# Nanobody swaps against a Sphingomonas regulator of ribonuclease activity B domain protein

Target, a regulator of ribonuclease activity B domain-containing protein from Sphingomonas (possibly a single domain of it): MTVSGADRSVLSQLKEHGDHPAVPRPVMHFFYGDRAELYDVAERLERPGWQEVELARGADDFRLVATKITDLLDNSVSEMMADVEQALSGLNVTYDGWETSIEKPN

Starting nanobody (VHH): QVQLVESGGGLVQAGGSLRLSCAASGYTFNLKSMGWFRQAPGKEREGVAAMSLRHGATLYADSVKGRFTISRDKGKNTVYLQMDSLKPEDTATYYCAASLFWINDNNVDHWGQGTQVTVSS

The predicted pose of the binder on its target:
Amino acid sequence: MTVSGADRSVLSQLKEHGDHPAVPRPVMHFFYGDRAELYDVAERLERPGWQEVELARGADDFRLVATKITDLLDNSVSEMMADVEQALSGLNVTYDGWETSIEKPN
Amino acid sequence: QVQLVESGGGLVQAGGSLRLSCAASGYTFNLKSMGWFRQAPGKEREGVAAMSLRHGATLYADSVKGRFTISRDKGKNTVYLQMDSLKPEDTATYYCAASLFWINDNNVDHWGQGTQVTVSS
């Protein structure tokens, strides 16, 4: 599975601002939906590298923040996004992308 | 082109509370996160709390979890730091920070001027 154009754009912006993609970092993923389906997403993301950060009530629904500790090399991004796609399969859950920080080597 | 204006600092007794505010103005549409850092004399600046402006997700330093709460006005780039159960070790200059990415020590794009918080015993 290849890196999407949208993910490539984010990776390019991070690199432009000094990110070193080989450095592992927390990458936060945002999901919105009803509570029961978000629990299903969280269960499906019980995989290596994933940590559940927070389930919170939003304005009209609930929000799940799931965090993966990963580098941003192309294979790692592809694996991360495959995990997300598999977790969403068959659910009425809105995925609103991912956010992360700039990382520099020591 | 981005200005961060802090307010709400002051002197308070241990166990007391303060609420800091930071309003972001200018070209703010690209900001992804805002947060608070602090620096005590002779110490390095440290992150205190951060918030995603799109998602509302928050992160806290371990030393302030359960005592401090970051929040924001809906639809605005104004964030608040509610500081409860204050301790003398919370004494520091508190800085508002904003970033084009998820904020950390490496990627603050804009800093406020700082506001002093002093907690007496």
């Amino acid at each position: 599975m290849t890196v999407s154009g949208a993910d490539r754009s984010v990776l390019s912006q991070l690199k432009e601002h000094g990110d070193h993609p080989a450095v592992p970092r927390p990458v936060m993923h945002f999901f919105y939906g009803d509570r029961a389906e978000l629990y299903d997403v969280a269960e499906r993301l019980e995989r290596p590298g994933w940590q559940e950060v927070e389930l919170a009530r939003g304005a009209d629904d609930f929000r799940l923040v799931a965090t993966k500790i990963t580098d941003l090399l192309d294979n790692s991004v592809s694996e991360m996004m495959a995990d997300v796609e598999q977790a969403l399969s068959g659910l009425n859950v809105t995925y609103d992308g991912w956010e992360t920080s700039i990382e520099k080597p020591n | 082109q981005v200005q961060l204006v802090e307010s709400g600092g002051g002197l308070v007794q241990a166990g007391g509370s303060l609420r800091l505010s930071c309003a972001a103005s200018g070209y703010t549409f690209n900001l992804k996160s805002m947060g608070w850092f602090r620096q005590a004399p002779g110490k390095e600046r440290e992150g205190v709390a951060a918030m995603s402006l799109r998602h509302g997700a928050t992160l806290y330093a371990d030393s302030v979890k359960g005592r401090f709460t970051i929040s924001r006005d809906k639809g605005k780039n104004t964030v608040y730091l509610q500081m409860d159960s204050l301790k003398p070790e919370d004494t520091a200059t508190y800085y508002c920070a904003a970033s084009l990415f998820w904020i950390n020590d490496n990627n603050v794009d804009h800093w406020g001027q700082g506001t002093q918080v002093t907690v007496s015993s």

The site on the target spans helix residues Q13, L14 and H17, a strand surface that includes M28, F30, R63, D96 and E99, and a loop from T100 to K104. The nanobody's CDR2 faces the strands, while CDR3 lies mainly along the loop and helix. Numbering is sequential along each chain rather than by an antibody scheme.

All structures and binding outcomes here are computed, and none has been checked by experiment. Each mutant is built on, and compared with, the incumbent, the best design so far.

## F101D

The CDR3 swap F101D sharply reduces predicted binding. The nanobody's F101 rests against target Q13, L14, H17 and I102, bridging helix and loop. With aspartate, no reliable complex emerges, probably because a short, charged side chain cannot replace a ring on this partly hydrophobic patch.

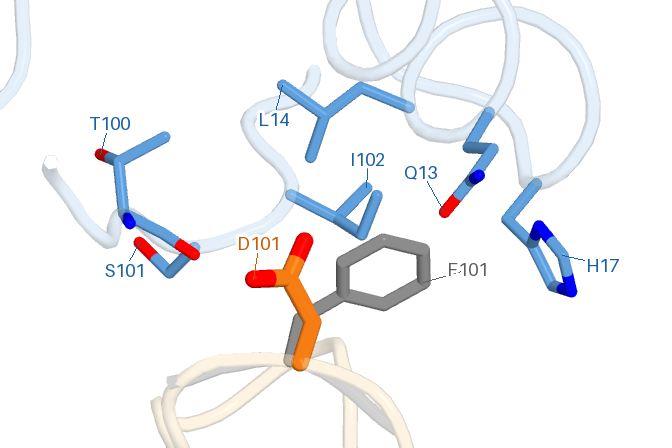
F101D overlaid on the incumbent's pose near target Q13, L14, H17 and I102, with the old side chain gray, the new one orange and target residues blue. Only one of the repeated predictions is pictured each time, with dashes for its possible hydrogen bonds; only those that persist from model to model count as bonds in the text.

## G56E, L100S and F101N

With G56E in CDR2 and L100S and F101N in CDR3, predicted binding falls steeply. In the incumbent, G56 only grazes target R63, L100 leans on target H17, and F101 spans helix and loop. The mutant has no dependable pose. Making two neighbouring hydrophobic residues small and polar is a likely cause, though the swaps cannot be separated.

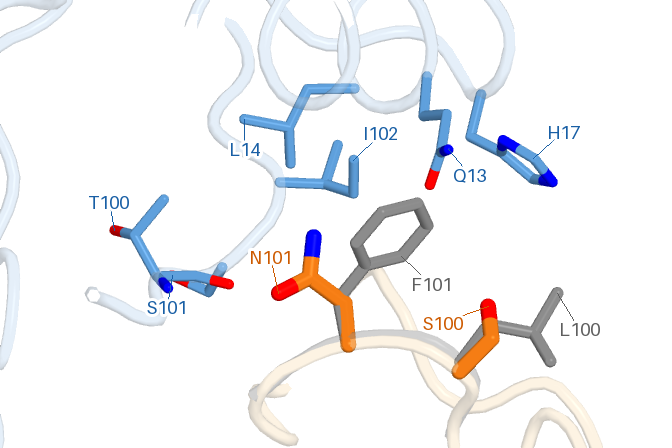
F101N and L100S overlaid on the incumbent's pose near target Q13, L14, H17 and I102.

## H55S

H55S, in CDR2, leaves predicted binding greatly reduced. The histidine lies against target F30, D96 and E99, hydrogen bonds to E99, and makes a backbone hydrogen bond with target R63. The serine mutant cannot be placed with confidence. Serine can hydrogen bond too, so the ring's reach and flat surface seem to matter.

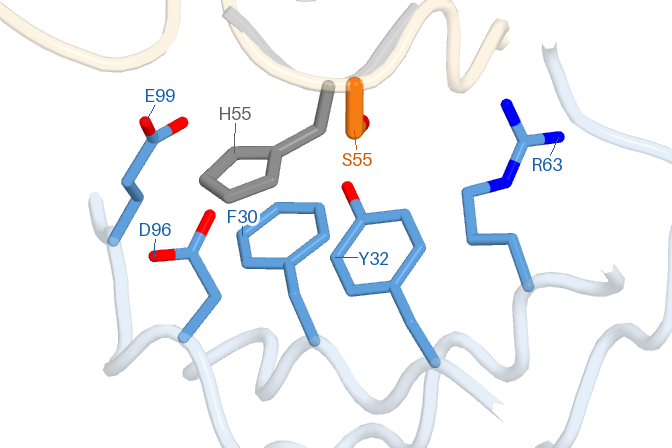
H55S among target F30, Y32, R63, D96 and E99.

## F101L, N106E and N107D

Combining F101L, N106E and N107D in CDR3 brings a large drop in predicted binding. Originally N106 brushes target I102, E103 and K104, and N107 contacts target I102. No convincing pose survives. Leucine covers less surface than phenylalanine, and two new acids near target E103 may be repelled, so either could contribute.

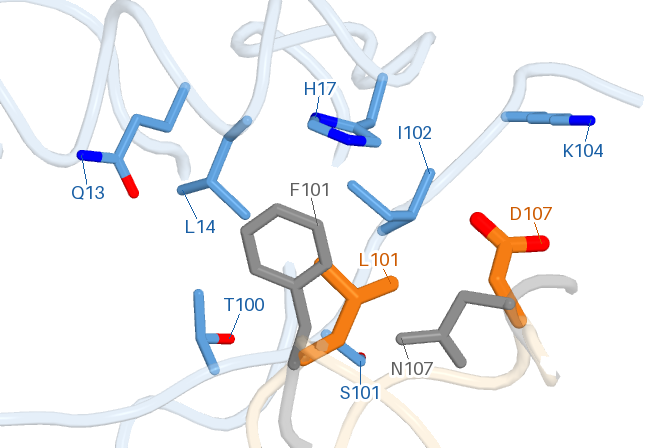
F101L and N107D overlaid on the incumbent's pose near target L14, H17, I102 and K104.

## H55N and F101V

For H55N with F101V, predicted binding is much reduced. The pair removes both the CDR2 ring on target F30 and the CDR3 ring on the target's helix, and the docking becomes uncertain. Asparagine keeps some polar character and valine stays hydrophobic, but both are probably too small to restore those contacts.

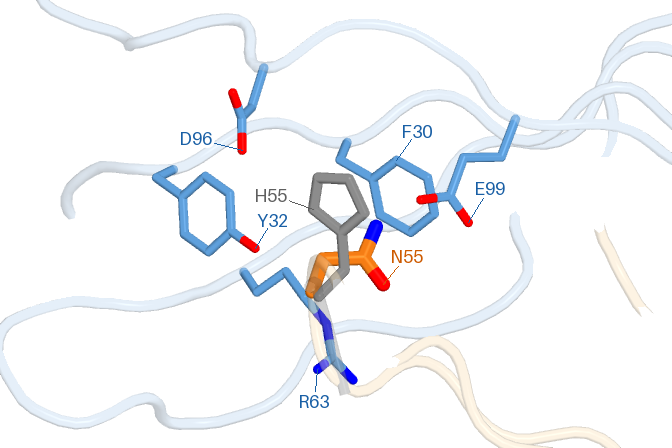
H55N overlaid on the incumbent's pose near target F30, Y32, R63, D96 and E99.

## G56D

Predicted binding is essentially unchanged by G56D. Where glycine hardly meets target R63, aspartate makes a backbone hydrogen bond with it, though no salt bridge. Meanwhile the nanobody's S52 loses its hydrogen bond to target E99, and its A57 leaves target F30. Gain and losses may cancel, and the swap is not kept.

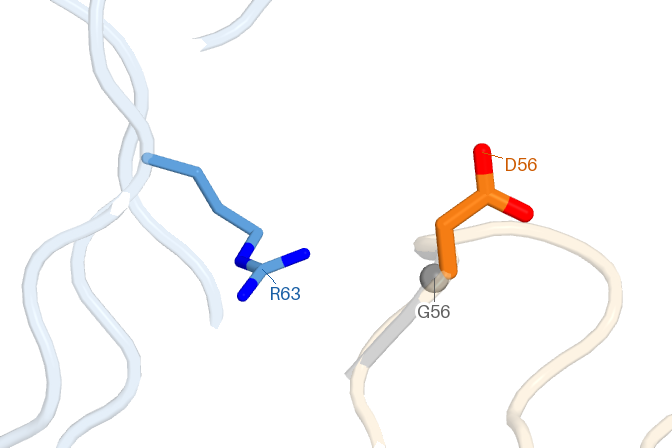
G56D beside target R63.

## R54Q, L100R and F101R

R54Q, L100R and F101R together cut predicted binding severely. Glutamine cannot keep the salt bridge from the nanobody's R54 to target D96, and two arginines replace the hydrophobic pair on the target's helix. No trustworthy pose is found. Arginine is large, so bulk alone appears insufficient, although the lost salt bridge clouds that reading.

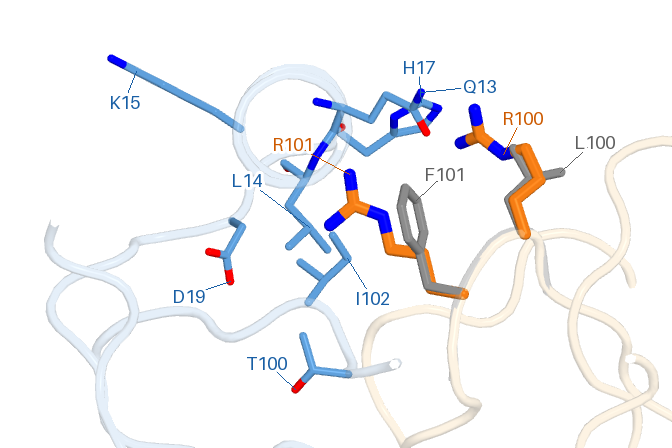
F101R and L100R overlaid on the incumbent's pose near target Q13, L14, K15, H17, D19 and I102.

## N107Y

The CDR3 swap N107Y improves predicted binding. Asparagine contacts only target I102, whereas tyrosine also reaches target H17, plausibly giving a second aromatic bridge between loop and helix. The nanobody's N106 gains a hydrogen bond to target E103, while its H55 loses the one to target E99. This mutant becomes the incumbent.

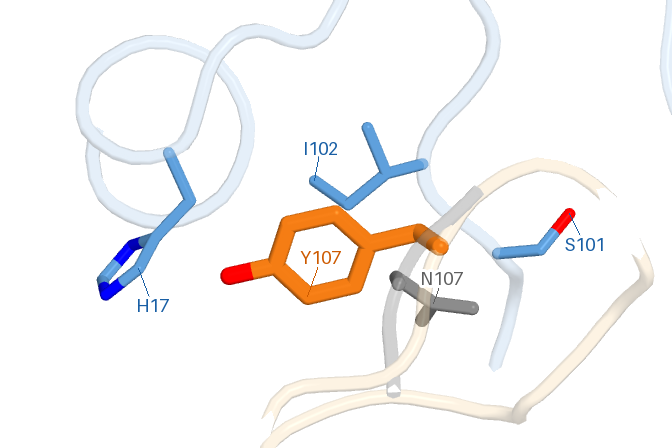
N107Y beside target H17, S101 and I102.

## K32I, G56D and A57V

K32I in CDR1, with G56D and A57V in CDR2, leaves predicted binding about level. I32 just reaches target E99, where lysine has no steady contact, and D56 skims target R63 much as glycine does. V57 keeps alanine's contact with target F30 and adds R63. However, the nanobody's R54 loses its salt bridge to target D96, perhaps offsetting the added packing. The incumbent stays.

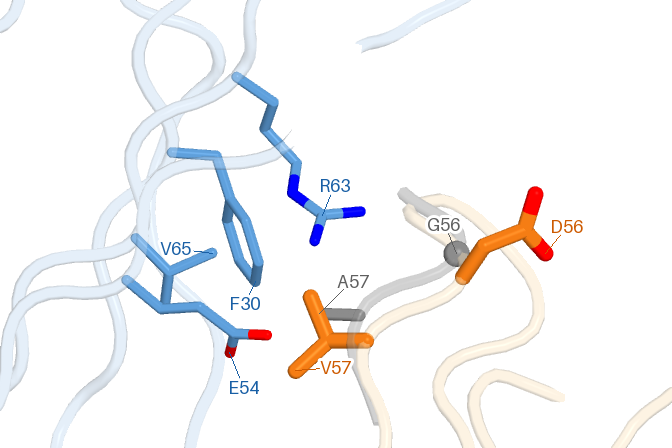
A57V and G56D near target F30, E54, R63 and V65.

## F101L and Y107R

Pairing F101L with Y107R lowers predicted binding drastically. Both CDR3 rings that contact target H17 and I102 are replaced, and the mutant finds no settled position. This fits a preference for aromatic surface there, without showing which swap costs more.

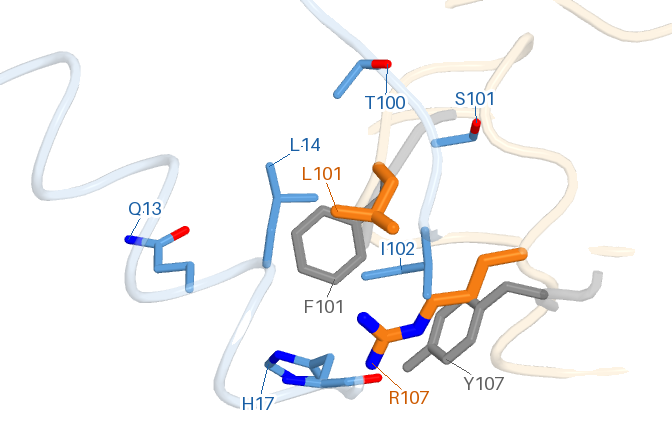
F101L and Y107R overlaid on the incumbent's pose near target Q13, L14, H17 and I102.

## A57V and W102M

With A57V and W102M, predicted binding is improved. V57 sits on target F30 as alanine does. In CDR3, M102 keeps tryptophan's contacts with target M28, T100 and S101, including the backbone-to-backbone hydrogen bond with T100. Since the partners are the same, the contacts do not explain the gain. A fuller valine or a more flexible methionine might fit more snugly, but neither is tested alone. Both swaps are carried forward.

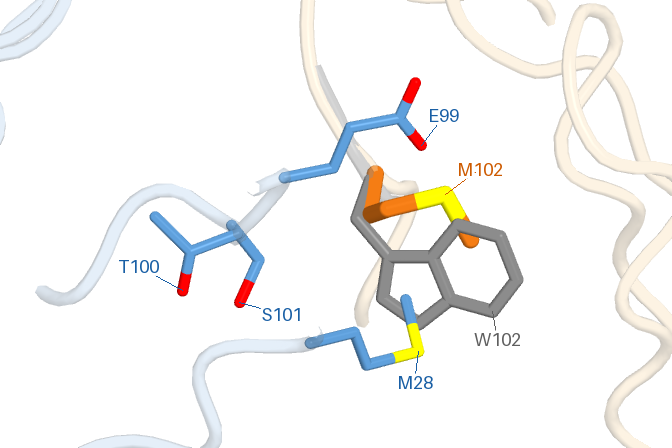
W102M beside target M28, E99, T100 and S101.

## Y107P

Y107P produces a steep reduction in predicted binding. The tyrosine's contacts with target H17 and I102 give way to a complex that cannot be modelled reliably. Proline lacks the reach of tyrosine and also restricts the backbone, which may distort CDR3.

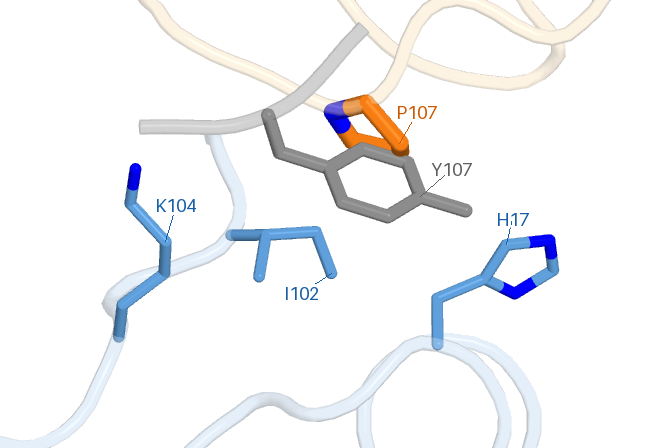
Y107P near target H17, I102 and K104.

## S52D and F101L

Predicted binding drops heavily with S52D and F101L. The nanobody's S52 hydrogen bonds to target E99, so aspartate would put two negative charges side by side, while leucine again removes the ring at the target's helix. No credible pose results, and either swap could be responsible.

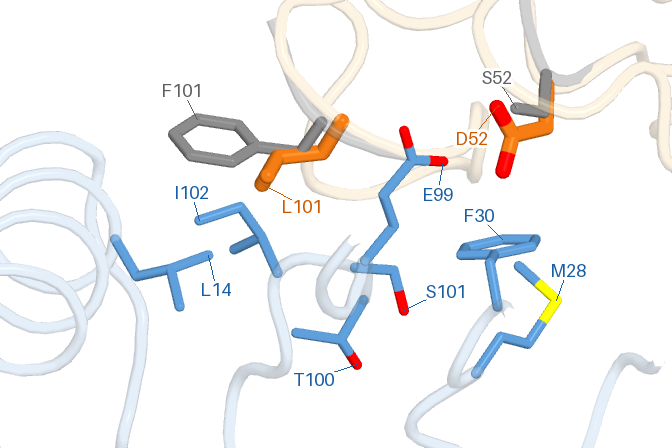
F101L and S52D overlaid on the incumbent's pose near target L14, M28, F30, E99 and I102.

## Y107T

Under Y107T, predicted binding is strongly reduced. Threonine contacts target S101 and I102 but lets go of H17. The nanobody's M102 loses target S101, and its N106 loses the hydrogen bond to target E103. Its H55 trades a hydrogen bond with target Y32 for bonds with D96 and E99, yet these do not rescue the mutant. The tyrosine probably helps seat CDR3 as a whole, beyond its own contacts.

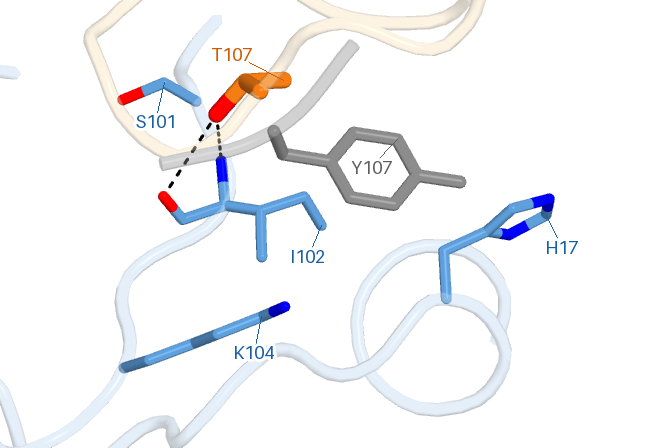
Y107T near target H17, S101, I102 and K104.

## H55R, G56D and M102R

The combination H55R, G56D and M102R greatly reduces predicted binding. In the incumbent, H55 contacts target F30 and D96 and hydrogen bonds to Y32, G56 grazes target R63, and M102 lies on target M28. The mutant has no reliable placement. G56D alone is neutral in an earlier background, so suspicion falls on the arginines, which bring charge against hydrophobic F30 and M28.

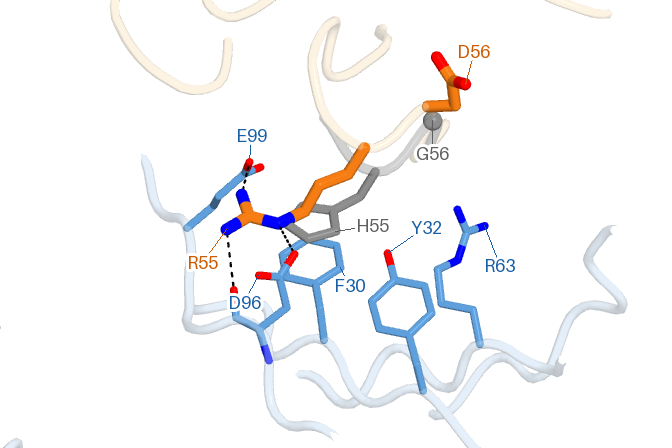
H55R and G56D near target F30, Y32, R63, D96 and E99.

## K32I, S52M and I103L

K32I, S52M and I103L jointly improve predicted binding. I32 sits against target E99, which lysine only brushes, and M52 replaces serine's hydrogen bond to E99 with packing. In CDR3, L103 has no steady target contact, like the isoleucine it replaces.

Elsewhere, the nanobody's V57 adds target M28 and R63 and its M102 adds target P26, while its L100 leaves target H17. Broader nonpolar coverage of the strands is a plausible explanation, since even glutamate offers a hydrocarbon stem to pack against. No single swap can be credited, and all three enter the incumbent.

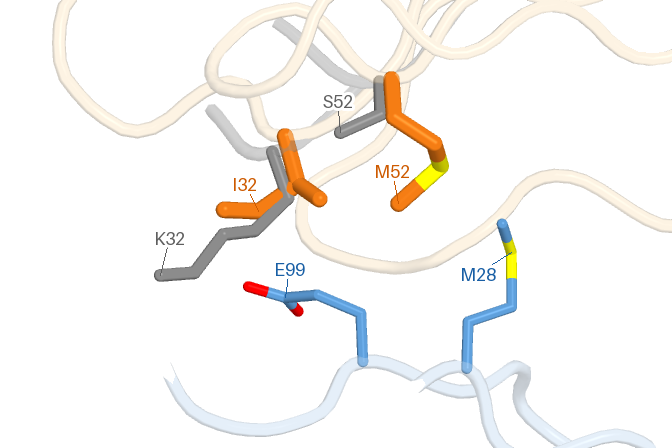
S52M and K32I beside target M28 and E99.

## H55Y and F101S

H55Y with F101S leaves predicted binding far below the incumbent's. Tyrosine replaces the histidine nestled among target F30, Y32 and D96, and serine removes the ring spanning the target's helix and I102. The pose becomes unreliable. Because losing F101 may be enough to cause this, the mutant says little about tyrosine at position 55.

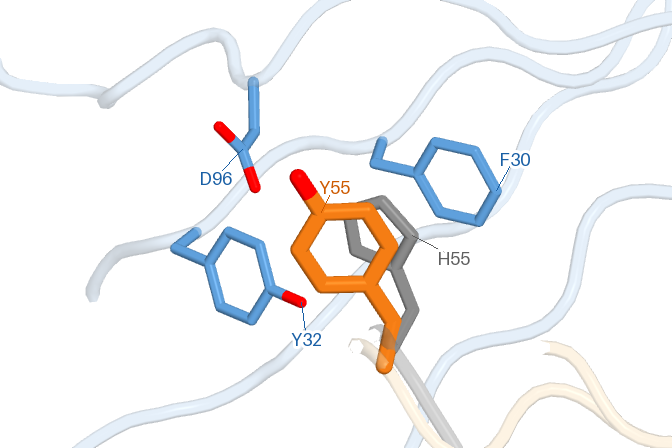
H55Y overlaid on the incumbent's pose near target F30, Y32 and D96.

## The resulting design

The best design overall carries K32I, S52M, A57V, W102M, I103L and N107Y. Its interface is modelled with confidence, and its predicted binding is greatly improved over the start.

Final nanobody: QVQLVESGGGLVQAGGSLRLSCAASGYTFNLISMGWFRQAPGKEREGVAAMMLRHGVTLYADSVKGRFTISRDKGKNTVYLQMDSLKPEDTATYYCAASLFMLNDNYVDHWGQGTQVTVSS

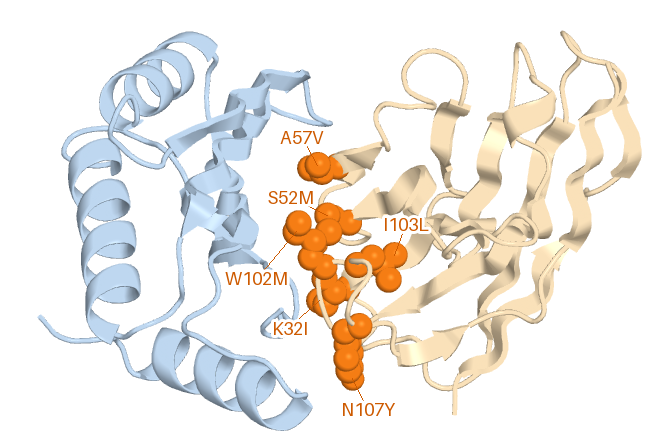
The whole final complex, with the target pale blue, the nanobody pale orange and side chains that differ from the start as orange spheres.

## What this target wants from a binder

The predictions favor aromatic rings at nanobody positions 101 and 107, bridging target H17 and I102, and histidine at 55, against target F30, Y32 and D96. Every mutant lacking F101 or H55 fares far worse, although only F101D and H55S test those positions alone.

Over the target's strands, the predictions favor medium-sized hydrophobic side chains, adopted in groups: I32 and M52 on target E99, V57 on target M28, F30 and R63, and M102 on target P26 and M28. Polar links complete the modelled interface. The nanobody's R54 pairs with target D96, its backbone at 102 bonds to target T100, and its N104 and N106 hydrogen bond to the target's loop.

The swaps to avoid, on these predictions, are those that shrink or charge the ring positions, or put proline at 107. Aspartate at 52 and arginine at 102 are suspect but never isolated, and aspartate at 56 brings no predicted benefit.